# Reading the interface of a minibinder for a MazG domain protein

The starting design is a helical minibinder of 83 residues. It lays its second and third helices against a helix and the flanking loops of its target, the NTP pyrophosphohydrolase MazG putative catalytic core domain-containing protein.

Target sequence: MEIKEILVRNYYATKRRGQITDKMKTLDFVLKIEEEFNELLSSTDNNSNDFDIKELADIVLVCFAMAKHNDKDLLKVMEEKMLFNEKRPD

Starting design: SAASLAMVERYLRALRNIVAVMAREGPTRELNSEFYRIAREFLRALDEDPGLTEEEKEEAEARLMRLASAVVRLFIEHKFLNQ

Here is the predicted structure of the unmutated complex.
């Protein structure tokens, strides 16, 4: 399954559940990212250098939803940043 | 309006109470979920209330974000400073 399909399908599934509404603003999504950050942090284990991948996935999906809700092409911007990073000295 | 500002204070009080519980007893998944649920509910209430000026909405949002920052700090402290 391609990343763009995941982004789109998750957005509409989340919207269908009522967790995203047309009334939601950028700050709503920022708060959701913060919530998931707290869960990711709680899942870490410094001794085993491990964490719960599901919490990381939640953060990524919120980022995708935020971009989609605001009609921003996050995947295109990610590609541009990757190409820039490949050309960096060091 | 006075009623609108009373609504703002009710939400902020509820959020502060959750932060206080987190500070005393430690942050948990349940407290985290409840804080952010109420925070998002508060954002909708601010957006839909016709009795708030833009300045009042912005001030309320800033107060919310300061409380959310306190929650994040409590999670950090719990993970790294409570040895």
């Amino acid at each position: 399954m391609e990343i763009k399909e995941i982004l789109v399908r998750n957005y509409y599934a989340t919207k269908r559940r009522g967790q995203i509404t047309d009334k939601m603003k950028t700050l709503d999504f920022v708060l959701k990212i913060e919530e998931e950050f707290n869960e990711l942090l709680s899942s870490t284990d410094n001794n085993s250098n491990d964490f719960d991948i599901k919490e990381l996935a939640d953060i990524v999906l919120v980022c995708f939803a935020m971009a989609k809700h605001n009609d921003k092409d996050l995947l295109k911007v990610m590609e541009e940043k990757m190409l820039f990073n490949e050309k960096r000295p060091d | 309006s006075a009623a609108s500002l009373a609504m703002v204070e009710r939400y902020l009080r509820a959020l502060r109470n959750i932060v206080a519980v987190m500070a005393r007893e430690g942050p948990t998944r349940e407290l985290n979920s409840e804080f952010y649920r109420i925070a998002r509910e508060f954002l909708r209430a601010l957006d839909e209330d016709p009795g708030l000026t833009e300045e009042e909405k912005e001030e309320a949002e800033a107060r919310l974000m300061r409380l959310a920052s306190a929650v994040v700090r409590l999670f950090i402290e719990h993970k790294f400073l409570n040895q």

From helix 2, binder R29, N32, Y36 and R40 meet an acidic stretch that includes target E34, E35 and E39, while binder D47 and E48 pair with loop lysines. Helix 3 covers the target's hydrophobic L27, L31, F37 and L41.

All structures and binding effects here are computed, and would take experiments to confirm. Each mutant is built on and compared with the template, the best design so far.

## A68S+I76L

What does A68S+I76L do to binding? It is predicted to enhance it.

On helix 3, A68 only grazes target L31 and E34, whereas serine offers the E34 carboxylate a hydrogen bond. Binder L76 rests on target L41 as isoleucine did, and binder K79 gains a hydrogen bond to target T44. The added polar bonds may explain the gain, though neither substitution is tested alone. This mutant becomes the template.

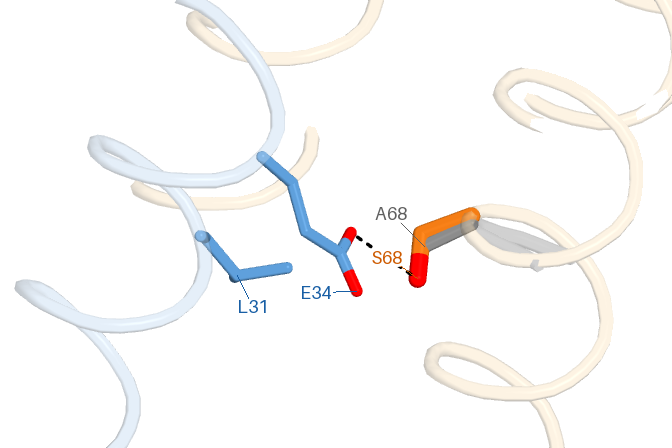
A68S, with the old side chain in gray, the new one in orange, and target L31 and E34 in blue. Only one of the repeated predictions is pictured each time, with dashes for its possible hydrogen bonds; some don't hold up in repeat predictions, and the text doesn't count them.

## E61V+F75L

Is it true that E61V+F75L and the template bind about equally? No, the mutant is predicted to bind far worse.

Valine at 61 nearly loses hold of target L27. Farther along helix 3, leucine at 75 still meets target N38, but binder M65 and V72 come away from target L27 and F37, respectively. The smaller side chains seem to loosen the whole helix, and the template stands.

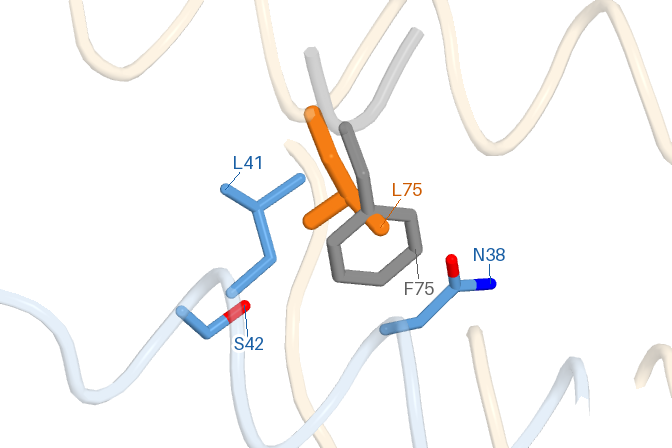
F75L beside target N38, L41 and S42.

## S33G+Q83K

How does predicted affinity change with S33G+Q83K? It holds about steady.

Position 33 on helix 2 just brushes target E35, whether serine or glycine. At the binder's tail, lysine gives up glutamine's faint contact with target N46. Little appears to depend on these marginal contacts, and neither substitution is kept.

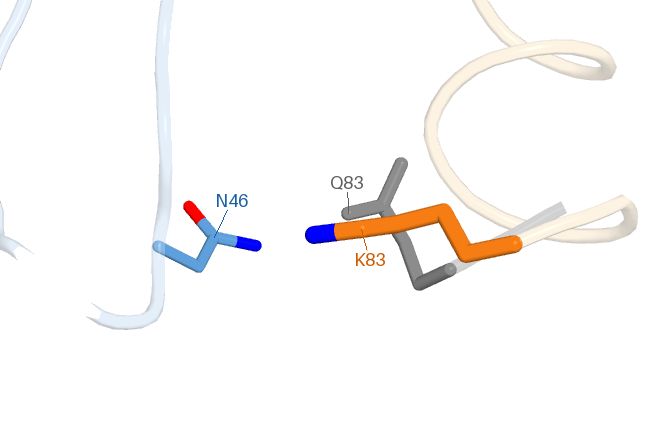
Q83K with target N46.

## F75Y+K79L

Does F75Y+K79L raise, lower or preserve binding? It roughly preserves predicted binding.

Tyrosine keeps an aromatic ring against target N38 and also reaches S42. Leucine, lacking lysine's amino group, drops the hydrogen bonds to target S42 and T44 and only skims L41 and T44. Either those bonds matter little or the tyrosine makes up for them. The template is unchanged.

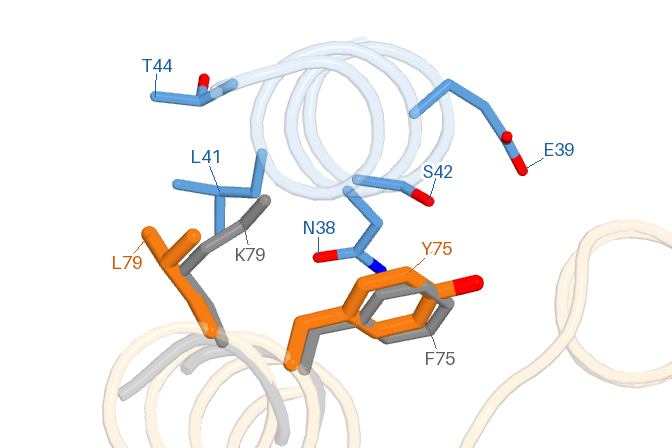
F75Y+K79L with target N38, E39, L41, S42 and T44.

## E48Y+S68N

What effect does E48Y+S68N have? It impairs modelled binding.

Tyrosine at 48, on helix 2, leans against target K23 but cannot form glutamate's salt bridge. Asparagine at 68 still bonds to target E34 and now contacts L31, while binder Y36 loses its own bond to that glutamate. The missing charge or the disturbed bonding could be responsible, and both substitutions are dropped.

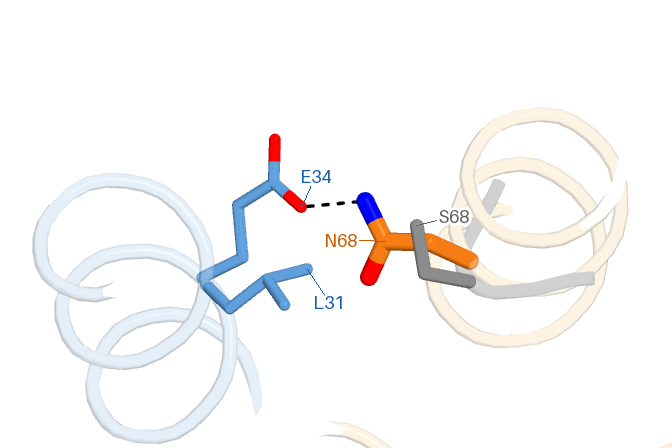
S68N beside target L31 and E34.

## M65W+V72F

Do M65W+V72F and the template bind about equally? No, the mutant is expected to bind worse.

Both rings on helix 3 touch more of the target. Tryptophan adds target V30 and E34 to methionine's L27 and L31, and phenylalanine adds target L41 to F37. Binder R40 also reaches target L31, but binder L43 and E61 lose target D28 and L27, respectively. The extra bulk may wedge neighbors away, and the template stays.

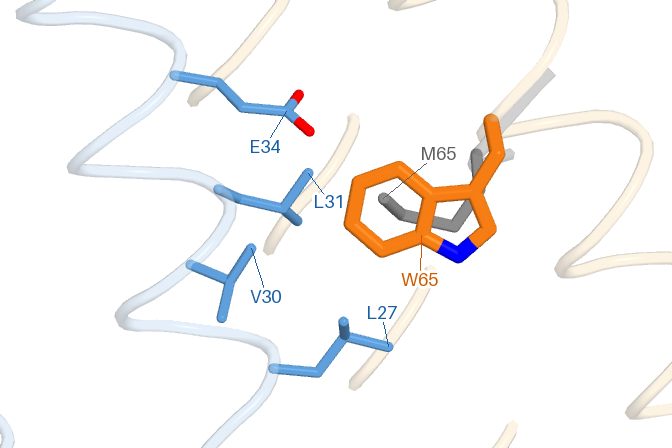
M65W with target L27, V30, L31 and E34.

## A39E+D47T

What happens to predicted affinity with A39E+D47T? It falls sharply.

In the template's helix 2, A39 lies at the edge of target L31, and D47 forms a salt bridge with target K25. The mutant cannot be placed reliably on the target, so its contacts are unknown. Putting a charge beside a leucine and removing a lysine's partner are both plausible costs. Neither substitution is kept.

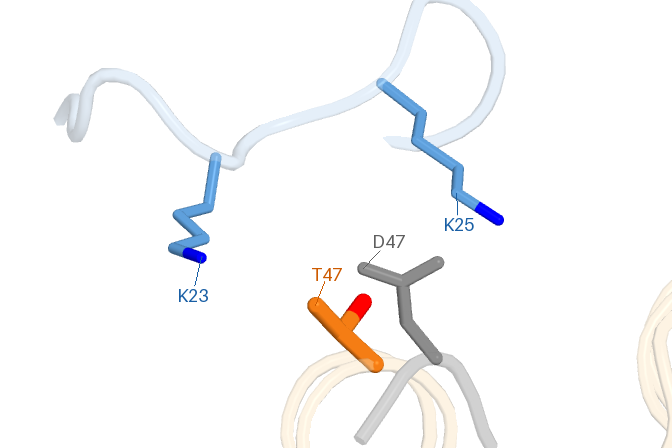
D47T with target K23 and K25.

## R44Y+E61N

Is binding raised, lowered or preserved by R44Y+E61N? It is lowered in the prediction.

Binder R44, on helix 2, pairs with target D28, and tyrosine trades that salt bridge for a glancing contact with target K23. Asparagine at 61, like valine earlier, scarcely reaches target L27. Either loss could account for the decline, and the template remains.

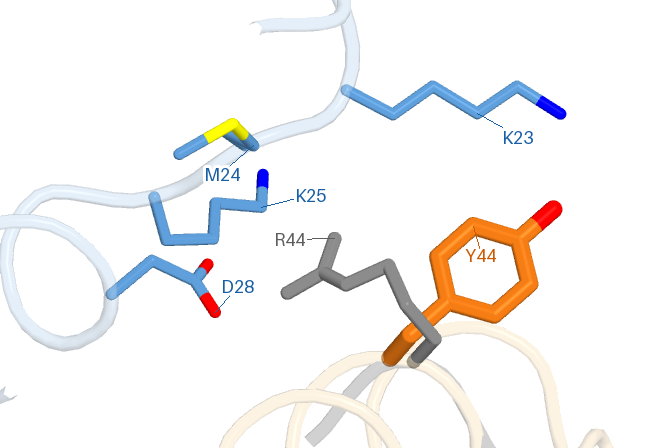
R44Y with target K23, M24, K25 and D28.

## E48S+F75L

How does E48S+F75L affect binding? It is predicted to impair it severely.

Serine at 48 forfeits the salt bridge to target K23. Leucine at 75 stays against target N38, but binder V72 again leaves target F37. Binder N32 also loses its bond to the backbone of target E35, and binder K79 its packing against target S42. Two large drops now share F75L, which casts suspicion on losing the ring without isolating it. The mutant is set aside.

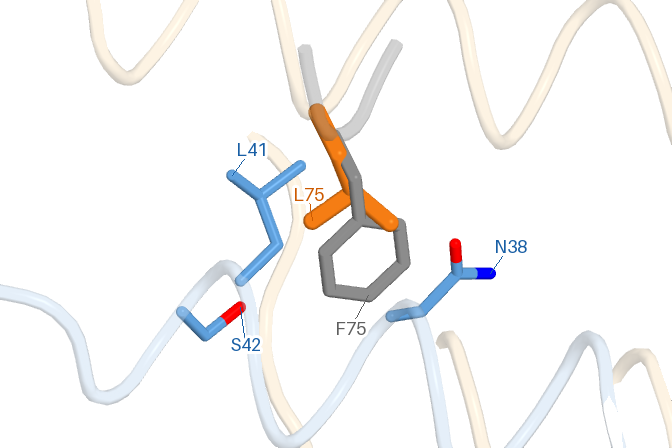
F75L with target N38, L41 and S42.

## R40A+V72T

Would R40A+V72T bind about as well as the template? No, it is predicted to bind better.

Threonine is close to valine in shape, so position 72 keeps its contact with target F37 while the new hydroxyl bonds to target N38. Alanine at 40, on helix 2, surrenders a salt bridge to target E35. That bridge appears dispensable and the new bond may help, but the two effects cannot be separated. This mutant becomes the template.

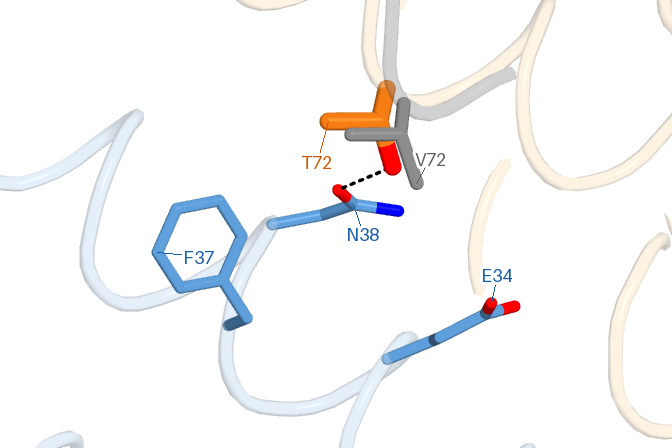
V72T beside target E34, F37 and N38.

## N32K+F75Y

Where does predicted affinity go with N32K+F75Y? It falls steeply.

On helix 2, N32 hydrogen-bonds to target N38, E39 and the backbone of E35. Lysine replaces this network with salt bridges to the same glutamates. Binder Y36 gains a bond to target N38, but binder R29 and Y36 lose packing against target E39 and L31, respectively. Tyrosine at 75 keeps phenylalanine's contacts and was tolerated earlier, so lysine is the likelier cause: opposite charge seems a poor exchange for a well-fitted amide. The template holds.

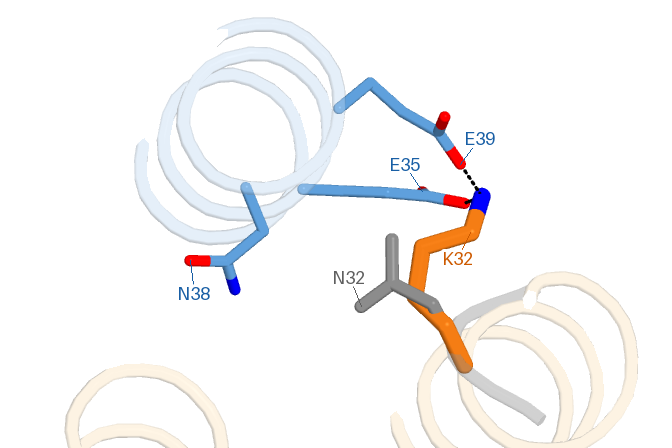
N32K with target E35, N38 and E39.

## L5S+M65V

Does L5S+M65V strengthen, weaken or preserve binding? It strengthens computed binding.

Position 5, on helix 1, makes no lasting contact before or after. Methionine at 65 lies against target L27 and L31, while valine only grazes L27. Around it the interface shifts: binder L64 meets target L31, binder F80 meets target N46, and binder Y36 bonds to target N38. Binder L43 leaves target L31, and binder K79 loses a bond to target T44. A smaller residue may let the helices settle, though the contacts give no clear explanation. Both substitutions enter the template.

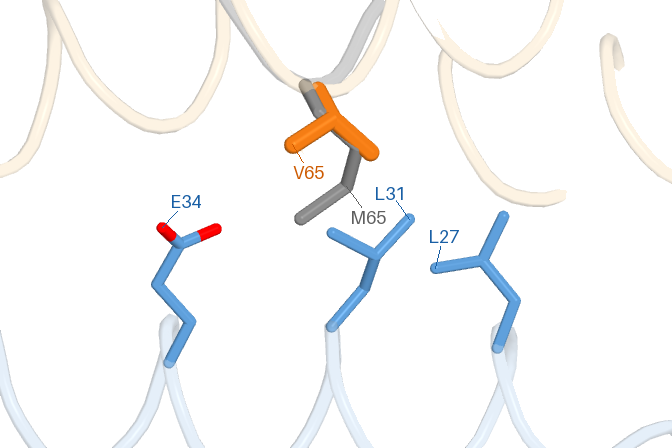
M65V with target L27, L31 and E34.

## Y11F+T28S

What does Y11F+T28S do to binding? It leaves predicted binding essentially unchanged.

Binder positions 11, on helix 1, and 28, in a loop, stay clear of the target. Binder V65 sits more firmly on target L27, and binder R44 loses its salt bridge to target D28, with no evident net effect. The template is retained.

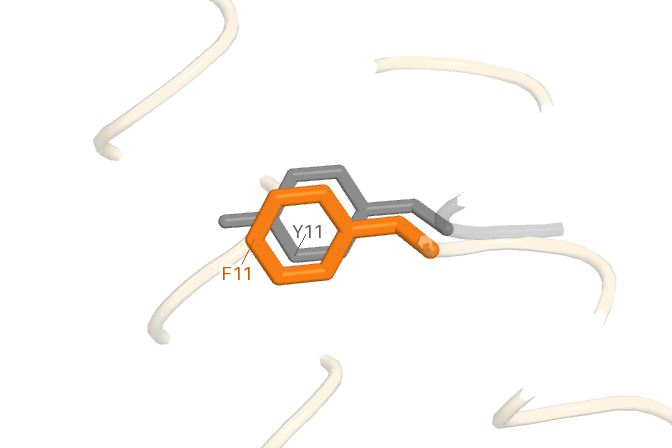
Y11F, with no target residue near enough to draw.

## E25Q+L81A

Is E25Q+L81A about equal to the template in binding? Yes, as modelled.

Neither binder position, 25 on helix 1 or 81 on helix 3, engages the target before or after. Binder F80 slips off target N46, which suggests that this contact is a minor one. Neither substitution is carried forward.

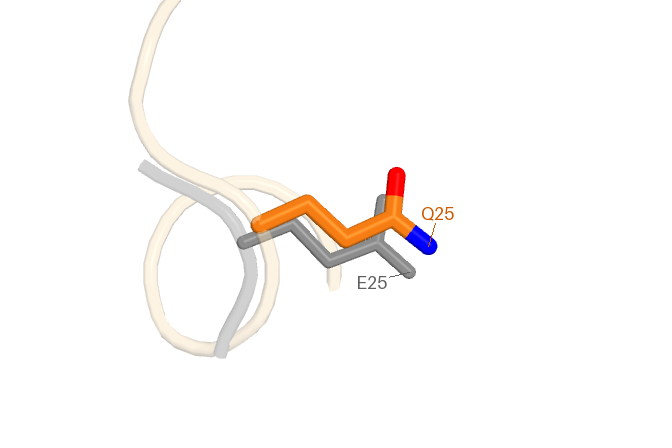
E25Q, with no target residue close enough to show.

## F75N+K79L

How does predicted affinity respond to F75N+K79L? It drops a long way.

Asparagine at 75 keeps target N38 but loses S42. Leucine at 79 rests on target T44 and N46 without lysine's backbone bonds, and binder N32 loses its hydrogen bonds to target E35, N38 and E39. K79L was tolerated alongside tyrosine at 75, albeit on an earlier template, so the missing ring is again the likelier cause. The template stands.

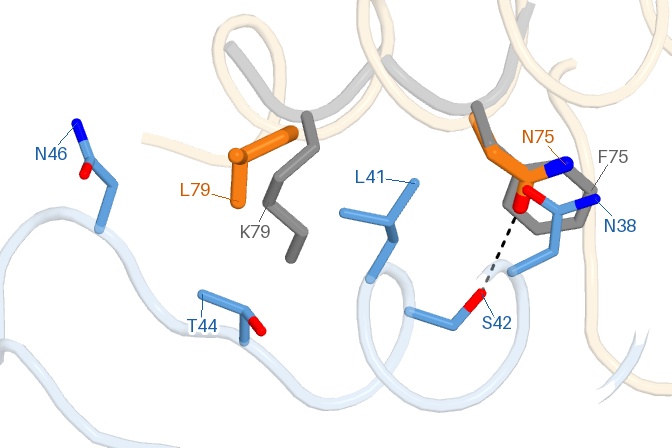
F75N+K79L with target N38, L41, S42, T44 and N46.

## E48D+A62R

Will E48D+A62R raise, lower or preserve binding? It is expected to roughly preserve it.

Aspartate at 48, though shorter than glutamate, keeps the salt bridge to target K23. Position 62, on helix 3, has no stable target partner as alanine or arginine. Set beside the tyrosine and serine mutants, this suggests that charge matters more than length at 48. The template is unchanged.

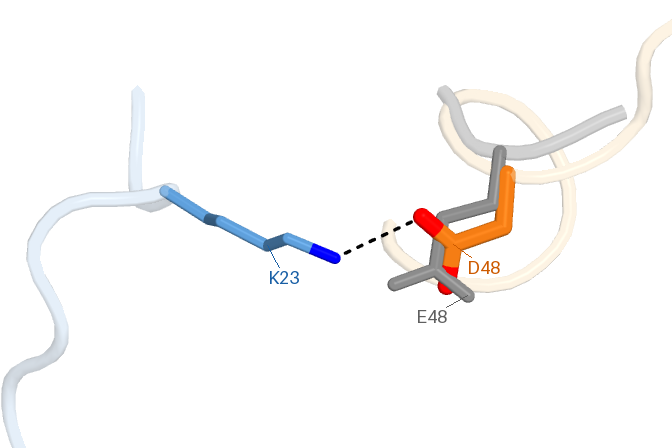
E48D with target K23.

## What the target wants from a binder

The best design carries L5S+R40A+M65V+A68S+V72T+I76L. It is predicted to bind far better than the starting design, with a confidently modelled interface.

Final design: SAASSAMVERYLRALRNIVAVMAREGPTRELNSEFYRIAAEFLRALDEDPGLTEEEKEEAEARLVRLSSAVTRLFLEHKFLNQ

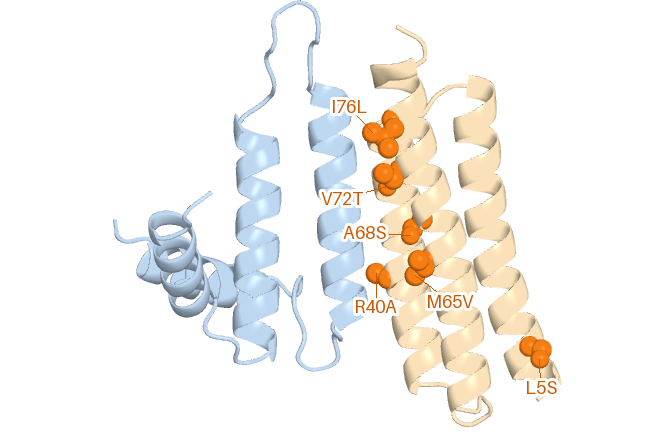
The final complex, with the target in pale blue, the binder in pale orange, and side chains that differ from the start as orange spheres.

Because substitutions come in pairs, preferences at single positions are inferences. On helix 2, the predictions favor matched charges: binder R29 against target E39 and E55, binder R44 against target D28, and acids at 47 and 48 against target K25 and K23. Between these, the amide of binder N32 and the hydroxyl of Y36 supply hydrogen bonds, while L43 covers target L27.

On helix 3, they favor small hydroxyl side chains at 68 and 72 for target E34 and N38, an aromatic ring at 75 over target N38 and S42, and leucines at 64 and 76 for target L31 and L41. Glutamate suits 61 and a compact residue suits 65, while lysine at 79 appears more negotiable.

The changes to avoid, by these predictions, are losing the ring at 75, putting lysine at 32 or glutamate at 39, neutralizing 47 or 48, shortening 61, and crowding 65 and 72 with large aromatics.